# Fitting a minibinder to ribosomal protein uL10

The starting design is a 72-residue minibinder with two helices joined by a loop, lying against a mostly helical surface of large ribosomal subunit protein uL10 from Gammaproteobacteria. Structures and binding changes alike are computed here, not measured in the lab.

Target sequence: MALKLEDKKLLVKEVNAVAVESISAVAAEYRGLSVADMSELRVEARNSGVYLRVVKNTLARLAIKGTDFECIEESLKGPIMLAFTKDDPGAAARVVKKFSKEHEELKAVSLVLDGKLLPATDISKLAELPTQDQARAMLLGILTSPATQLLRLLNEPASMLSRTMSARGNG

Starting binder sequence: NNKKMAKELSEKYRELMKNNFAQYMELKEILSIDSGKKIKELIKEADEILKYNYKMLDEALMEKKKEILKES

Folding the sequences together gives this model.
Amino acid sequence: MALKLEDKKLLVKEVNAVAVESISAVAAEYRGLSVADMSELRVEARNSGVYLRVVKNTLARLAIKGTDFECIEESLKGPIMLAFTKDDPGAAARVVKKFSKEHEELKAVSLVLDGKLLPATDISKLAELPTQDQARAMLLGILTSPATQLLRLLNEPASMLSRTMSARGNG
Amino acid sequence: NNKKMAKELSEKYRELMKNNFAQYMELKEILSIDSGKKIKELIKEADEILKYNYKMLDEALMEKKKEILKES
């Protein structure tokens, strides 16, 4: 049964509200997925904080107007599902990438990060992307690591540095 | 001998710094997909800190090598 005009307006409003709050999205083709596969995908998306929705392309185009996701409009061809994520920029990509390995029927078509359209081939890179807090922590760790390791090298026991020069056995 | 120990220290240091730089560049590559202003500013600041830290570590290594060679 086709959605009534009132229901279409509510759906567009719901998706628009999610898109406005989102930083990243994945558009994926889902043709051929079974009902059981779709249910499993929806559970995985929910567990990862990913908003997953199948929306007719005409309604999707309306929903993304005025958002950072307008660039995805040209990718909305055929049966498309949209996966949005608010806080973790890689969450949607990780869900789609993981599921598509086991279910080739799910194919990423395009990706969006911070308003920039990315090709589907970048899905692995987007899936690896840390949060901003994680990126800061990872950078700090790399910046401080060599000082710690160098101090260890500079403070090695004299016995290790001189083991070729003296008899350790003391006999 | 002290000359051999200084050479071994330099070789270990070189490998340490090579590995550290490779890790840094790998993380920057992962982050490069994000065109956001905040992440770009974070990377720019990290670049400056890394450059300064590498300079200071090079100087510390040179001082230690001088000490080792003087003890001969």

The binder's first helix runs along target residues from Leu161 to Pro130, its loop sits near target Leu113 and Leu129, and its second helix returns past target Leu139 and Leu143. Mutations are always in the binder, and each variant is built on and compared with the best design so far.

## Q23I+I49A

Q: Does Q23I+I49A tend to improve or spoil predicted binding?

A: It tends to spoil it. Position 23 still touches target Ile142, and position 49 target Leu143, but alanine offers less nonpolar surface than isoleucine. The binder's Ile33 also loses target Leu118, Asp122 and Leu126.

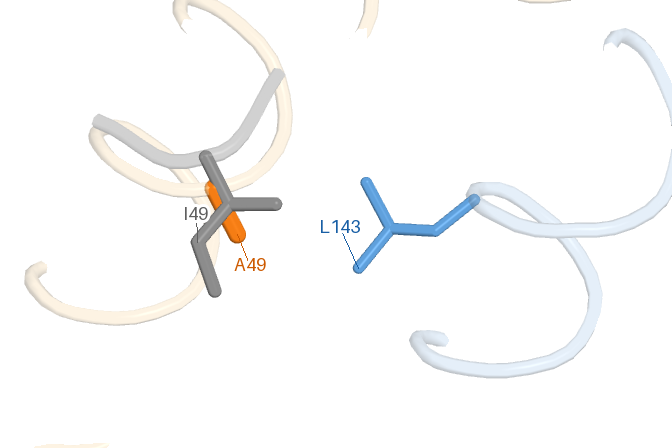
I49A beside target Leu143, with the old side chain gray, the new one orange and target residues blue. Throughout, dashed lines are the polar contacts of just the one model drawn; the discussion ignores those that don't recur across predictions.

## L16Y+A46S

Q: What is the predicted binding consequence of L16Y+A46S?

A: Decline. Binder Tyr16 gains a hydrogen bond to target Ser145 but gives up leucine's contact with target Leu150. Ser46 puts a hydroxyl against the target's nonpolar Leu139. Either change could weaken hydrophobic packing.

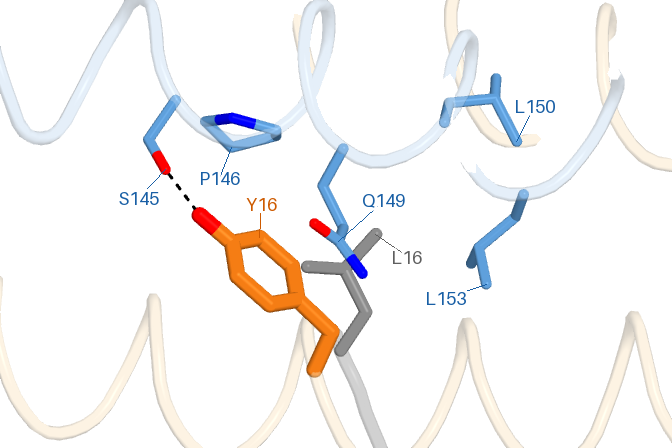
L16Y with target Ser145, Pro146, Gln149 and Leu150.

## K38Y+L42I

Q: Is K38Y+L42I worth synthesizing for tighter binding?

A: No, it is predicted to bind much worse. Binder Lys38 normally meets target Gln132, and Leu42 rests on target Ala135, Arg136 and Leu139. The variant has no reliable placement, so contacts cannot explain the loss.

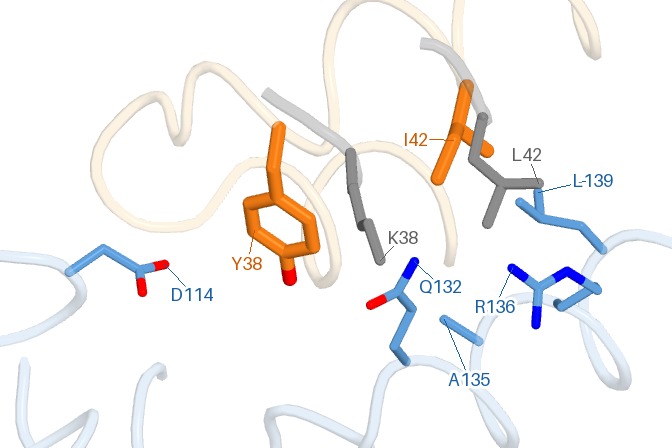
K38Y+L42I laid onto the earlier design's pose, near target Gln132, Ala135, Arg136 and Leu139.

## K38R+L50I

Q: Is K38R+L50I expected to help or harm binding?

A: Harm it. Binder Arg38 adds a hydrogen bond to target Gln132, and Ile50 keeps leucine's contact with target Leu143. These contacts leave the decline unexplained.

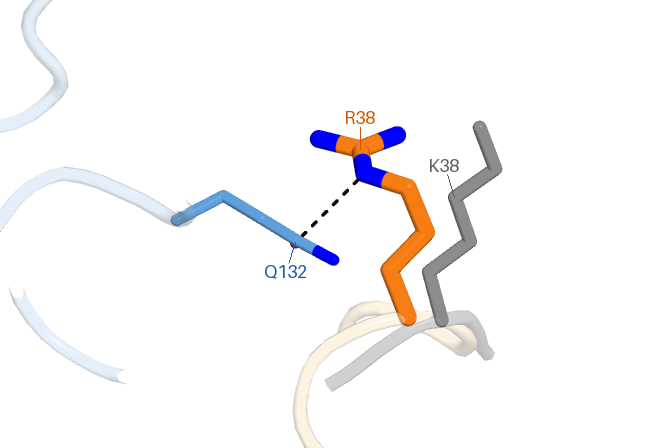
K38R beside target Gln132.

## K12R+L27F

Q: What verdict describes the predicted effect of K12R+L27F on binding?

A: Improvement. Binder Arg12 keeps lysine's salt bridge to target Glu156. Phe27 retains target Met138, Leu139 and Ile142 and also reaches Pro130 and Ala135. The broad ring plausibly covers this nonpolar patch better, though neither mutation is tested alone. Both carry forward in the new best design so far.

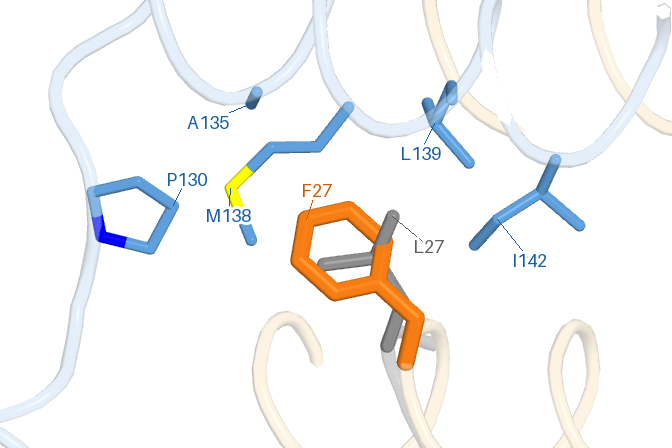
L27F among target Pro130, Ala135, Met138, Leu139 and Ile142.

## L31F+A46Q

Q: Would L31F+A46Q be worth making for a tighter grip?

A: No, predicted binding falls sharply. Binder Phe31 adds target Leu129 to its Pro130 contact, but Gln46 only grazes target Leu139, where alanine sits snugly. The binder shifts, losing first-helix contacts with target Ile142, Pro146 and Leu153, perhaps to accommodate the added bulk.

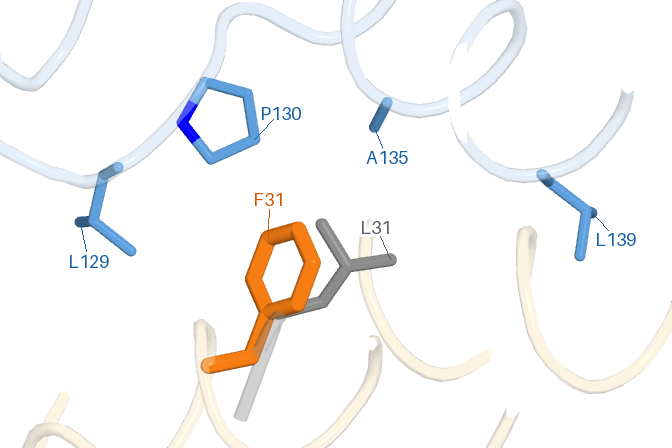
L31F near target Leu129, Pro130, Ala135 and Leu139.

## G36Y+N53L

Q: Does G36Y+N53L tend to strengthen or weaken modelled binding?

A: It weakens it greatly, leaving no dependable pose. Leucine cannot make binder Asn53's side-chain hydrogen bond to the backbone of target Leu143. Tyrosine replaces a loop glycine near target Asp114 and might restrict the turn. Either could be responsible.

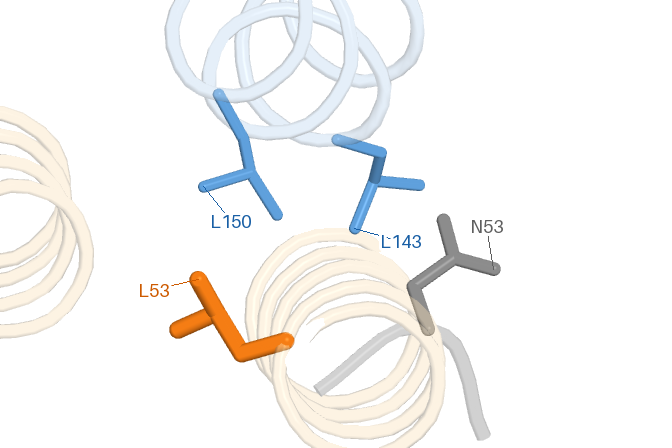
N53L laid onto the earlier design's pose, near target Leu143 and Leu150.

## D34K+A60E

Q: Briefly, what is the predicted consequence of D34K+A60E for binding?

A: A steep decline, with the binder's position uncertain. Lys34 removes a like-charge pairing with target Asp114, which ought to help. Glu60, however, brings a charge to a site bordering target Leu150, a possible cause.

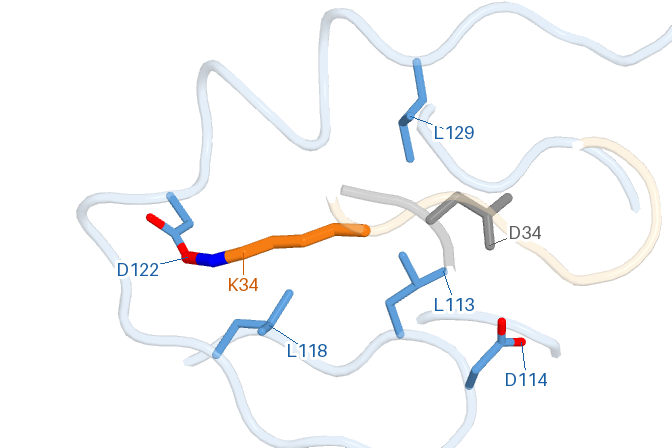
D34K near target Leu113, Asp114 and Leu129.

## L42T+L61A

Q: Is L42T+L61A a good candidate for tighter binding?

A: No, it is expected to bind much more weakly. Binder Thr42 hydrogen-bonds to target Gln132 but loses leucine's contacts with target Ala135 and Leu139. Ala61 gives up a faint contact with target Leu150. The polar bond seems a poor trade for nonpolar coverage.

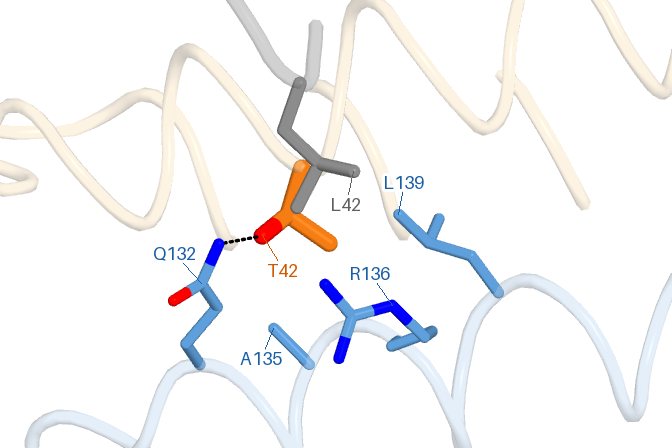
L42T with target Gln132, Ala135, Arg136 and Leu139.

## L42E+L61E

Q: Does L42E+L61E tend to improve or spoil predicted binding?

A: It spoils it severely, and no convincing pose emerges. Although target Arg136 is nearby, binder Glu42 would also face target Ala135 and Leu139, and Glu61 would border target Leu150. Burying charge against such surfaces is generally costly.

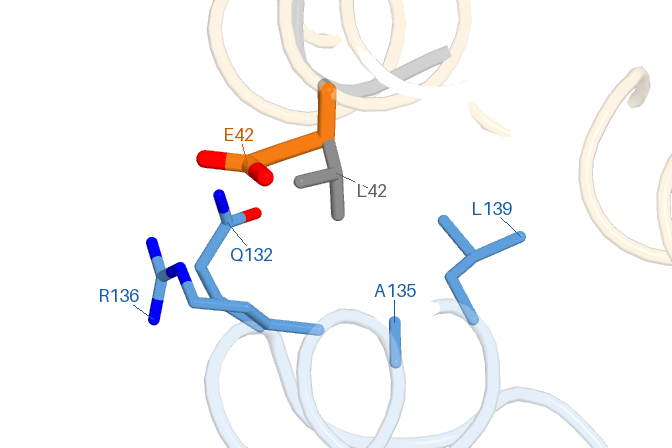
L42E laid onto the earlier design's pose, near target Ala135, Arg136 and Leu139.

## N20G+D34S

Q: How is N20G+D34S predicted to affect binding?

A: Decline. Binder Ser34 replaces charge repulsion with a hydrogen bond to target Asp114. Gly20, though, loses asparagine's hydrogen bond to the backbone of target Ile142, and glycine tends to loosen helices. The binder's Leu16 and Met17 leave target Pro146, and its Arg12 salt bridge breaks.

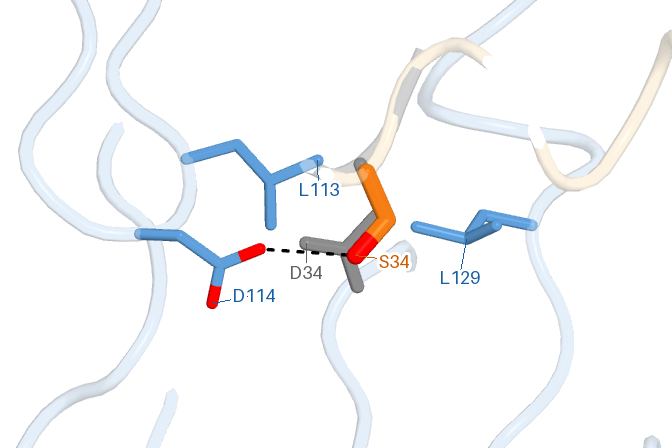
D34S beside target Leu113, Asp114 and Leu129.

## I39M+N53I

Q: Is I39M+N53I worth synthesizing if the goal is tighter binding?

A: Yes, the prediction is for better binding. Binder Met39, like isoleucine, only brushes target Gln132 and Ala135. Ile53 trades a hydrogen bond for nonpolar contact with target Leu143, and binder Leu31 now reaches target Leu139. The credit cannot be divided, but losing that bond is evidently tolerable, which casts suspicion on G36Y in the earlier pair. Both mutations join the best design so far.

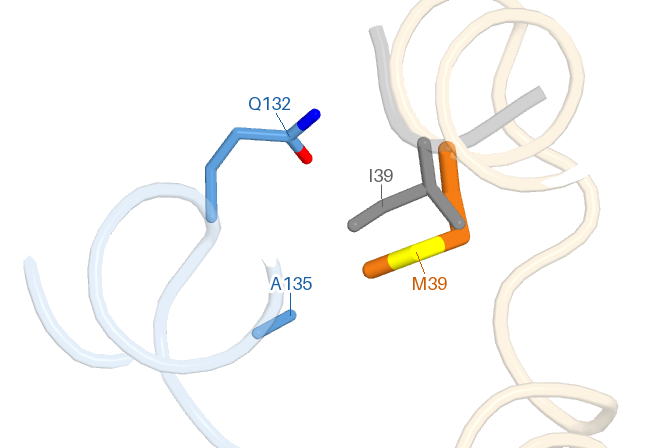
I39M near target Gln132 and Ala135.

## L16I+D34S

Q: Is L16I+D34S expected to help or harm binding?

A: It seems to do neither. Binder Ile16 keeps target Pro146 and Gln149 but loses Leu150, while Ser34 again bonds to target Asp114. The effects may be small or may cancel, and neither mutation is kept.

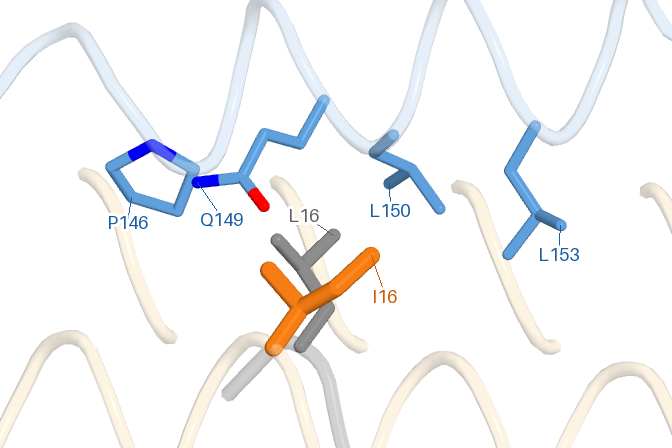
L16I with target Pro146, Gln149 and Leu150.

## L9F+I33F

Q: What verdict sums up the predicted binding effect of L9F+I33F?

A: Decline. Binder Phe33 adds target Leu113 to the loop residue's contacts, and Phe9 still touches target Leu153 and Leu154. However, binder Arg12 loses its salt bridge to target Glu156, possibly disturbed by the ring one helical turn away.

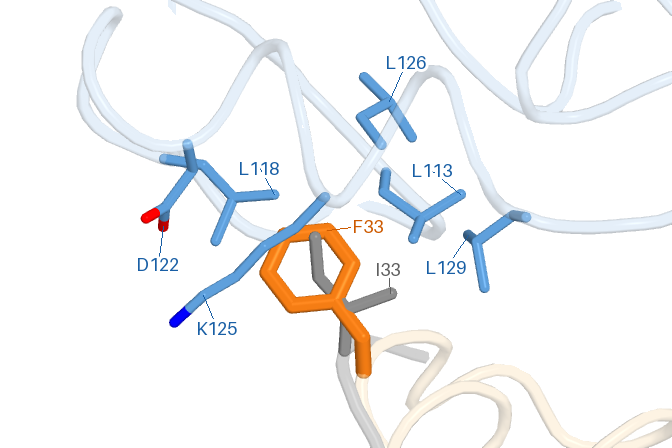
I33F among target Leu113, Leu118, Asp122, Lys125, Leu126 and Leu129.

## L9F+D34S

Q: Would making L9F+D34S be worthwhile for tighter binding?

A: No, it is predicted to bind worse. Binder Ser34 bonds to target Asp114, but Phe9 loses target Leu154 and only skims Leu153. The salt bridge to target Glu156 again disappears, pointing to the shared L9F as the likely cause.

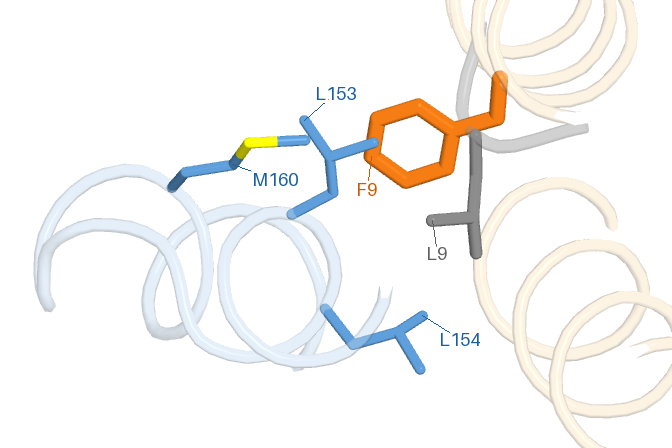
L9F near target Leu153, Leu154 and Met160.

## Q23V+L42W

Q: Does Q23V+L42W tend to strengthen or weaken modelled binding?

A: It weakens it drastically, and the binder cannot be placed reliably. Valine shortens the side chain facing target Ile142. Tryptophan may be too large for leucine's place against target Ala135, Arg136 and Leu139.

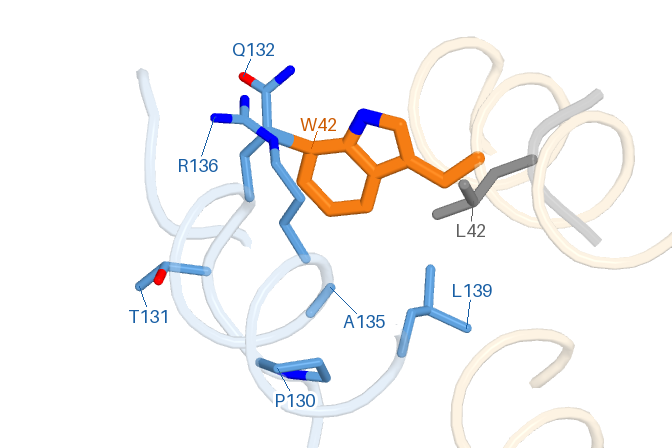
L42W near target Gln132, Ala135, Arg136 and Leu139.

## F27L+L31R

Q: What does F27L+L31R do to predicted binding?

A: A large decline, with no trustworthy pose. Binder Leu27 restores a residue the starting design tolerates, so Arg31 is the stronger suspect. It brings charge to a position facing the target's nonpolar Pro130, Ala135 and Leu139.

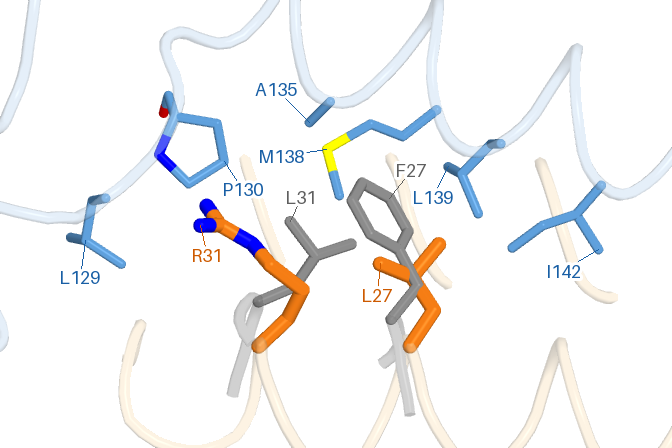
F27L+L31R near target Pro130, Ala135, Met138, Leu139 and Ile142.

## L16I+I33F

Q: Is L16I+I33F worth synthesizing for tighter binding?

A: Probably not; predicted binding looks unchanged. Binder Ile16 again loses target Leu150, and Phe33 gains target Leu113. Phe33 seems tolerated, which further implicates L9F in the earlier declines. Neither mutation is kept.

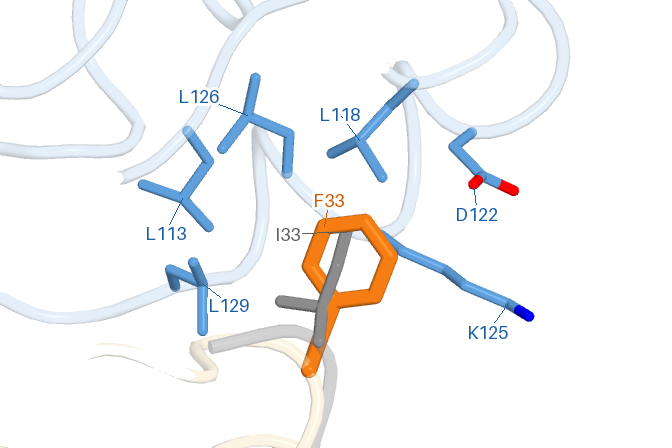
I33F with target Leu113, Leu118, Leu126 and Leu129.

## What this target wants from a binder

The best design overall carries K12R+L27F+I39M+N53I. It is predicted to bind better than the starting design, with a confidently modelled interface.

Final binder sequence: NNKKMAKELSERYRELMKNNFAQYMEFKEILSIDSGKKMKELIKEADEILKYIYKMLDEALMEKKKEILKES

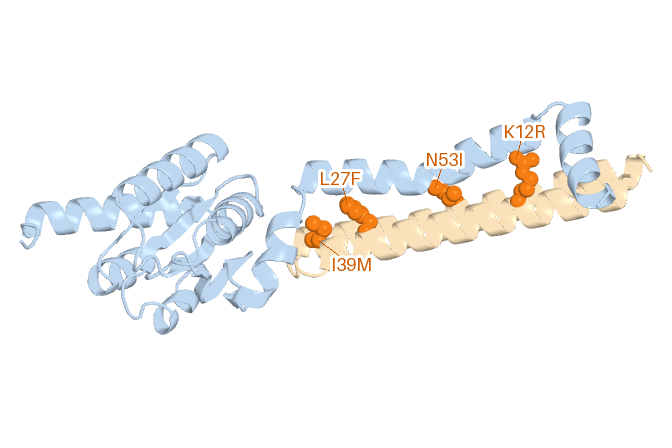
The final complex, with the target pale blue, the binder pale orange and side chains that differ from the start as orange spheres.

Every variant pairs two mutations, so preferences at single positions are inferences. The predictions favor well-fitted nonpolar side chains over the target's surface from Pro130 to Leu143: phenylalanine at binder position 27, leucine at 31 and 42, and a small alanine at 46. Binder Tyr24, Ile49, Leu50 and Ile53 cover target Leu143. Farther along, the favored design keeps Leu9 against target Leu153 and Leu154, and Leu16 and Leu57 against target Pro146 and Leu150.

The favored polar contacts are binder Asn20's hydrogen bond to the backbone of target Ile142 and a positive residue at 12 paired with target Glu156. In the loop, isoleucine or phenylalanine at 33 suits the patch around target Leu126. Serine at 34 relieves repulsion from target Asp114 without a clear predicted gain.

The predictions argue against replacing binder Leu42, since variants with isoleucine, threonine, glutamate or tryptophan there all fall steeply. They also disfavor charge against nonpolar target surface, added bulk at binder positions 9, 31, 36 and 46, and giving up close packing for a new hydrogen bond.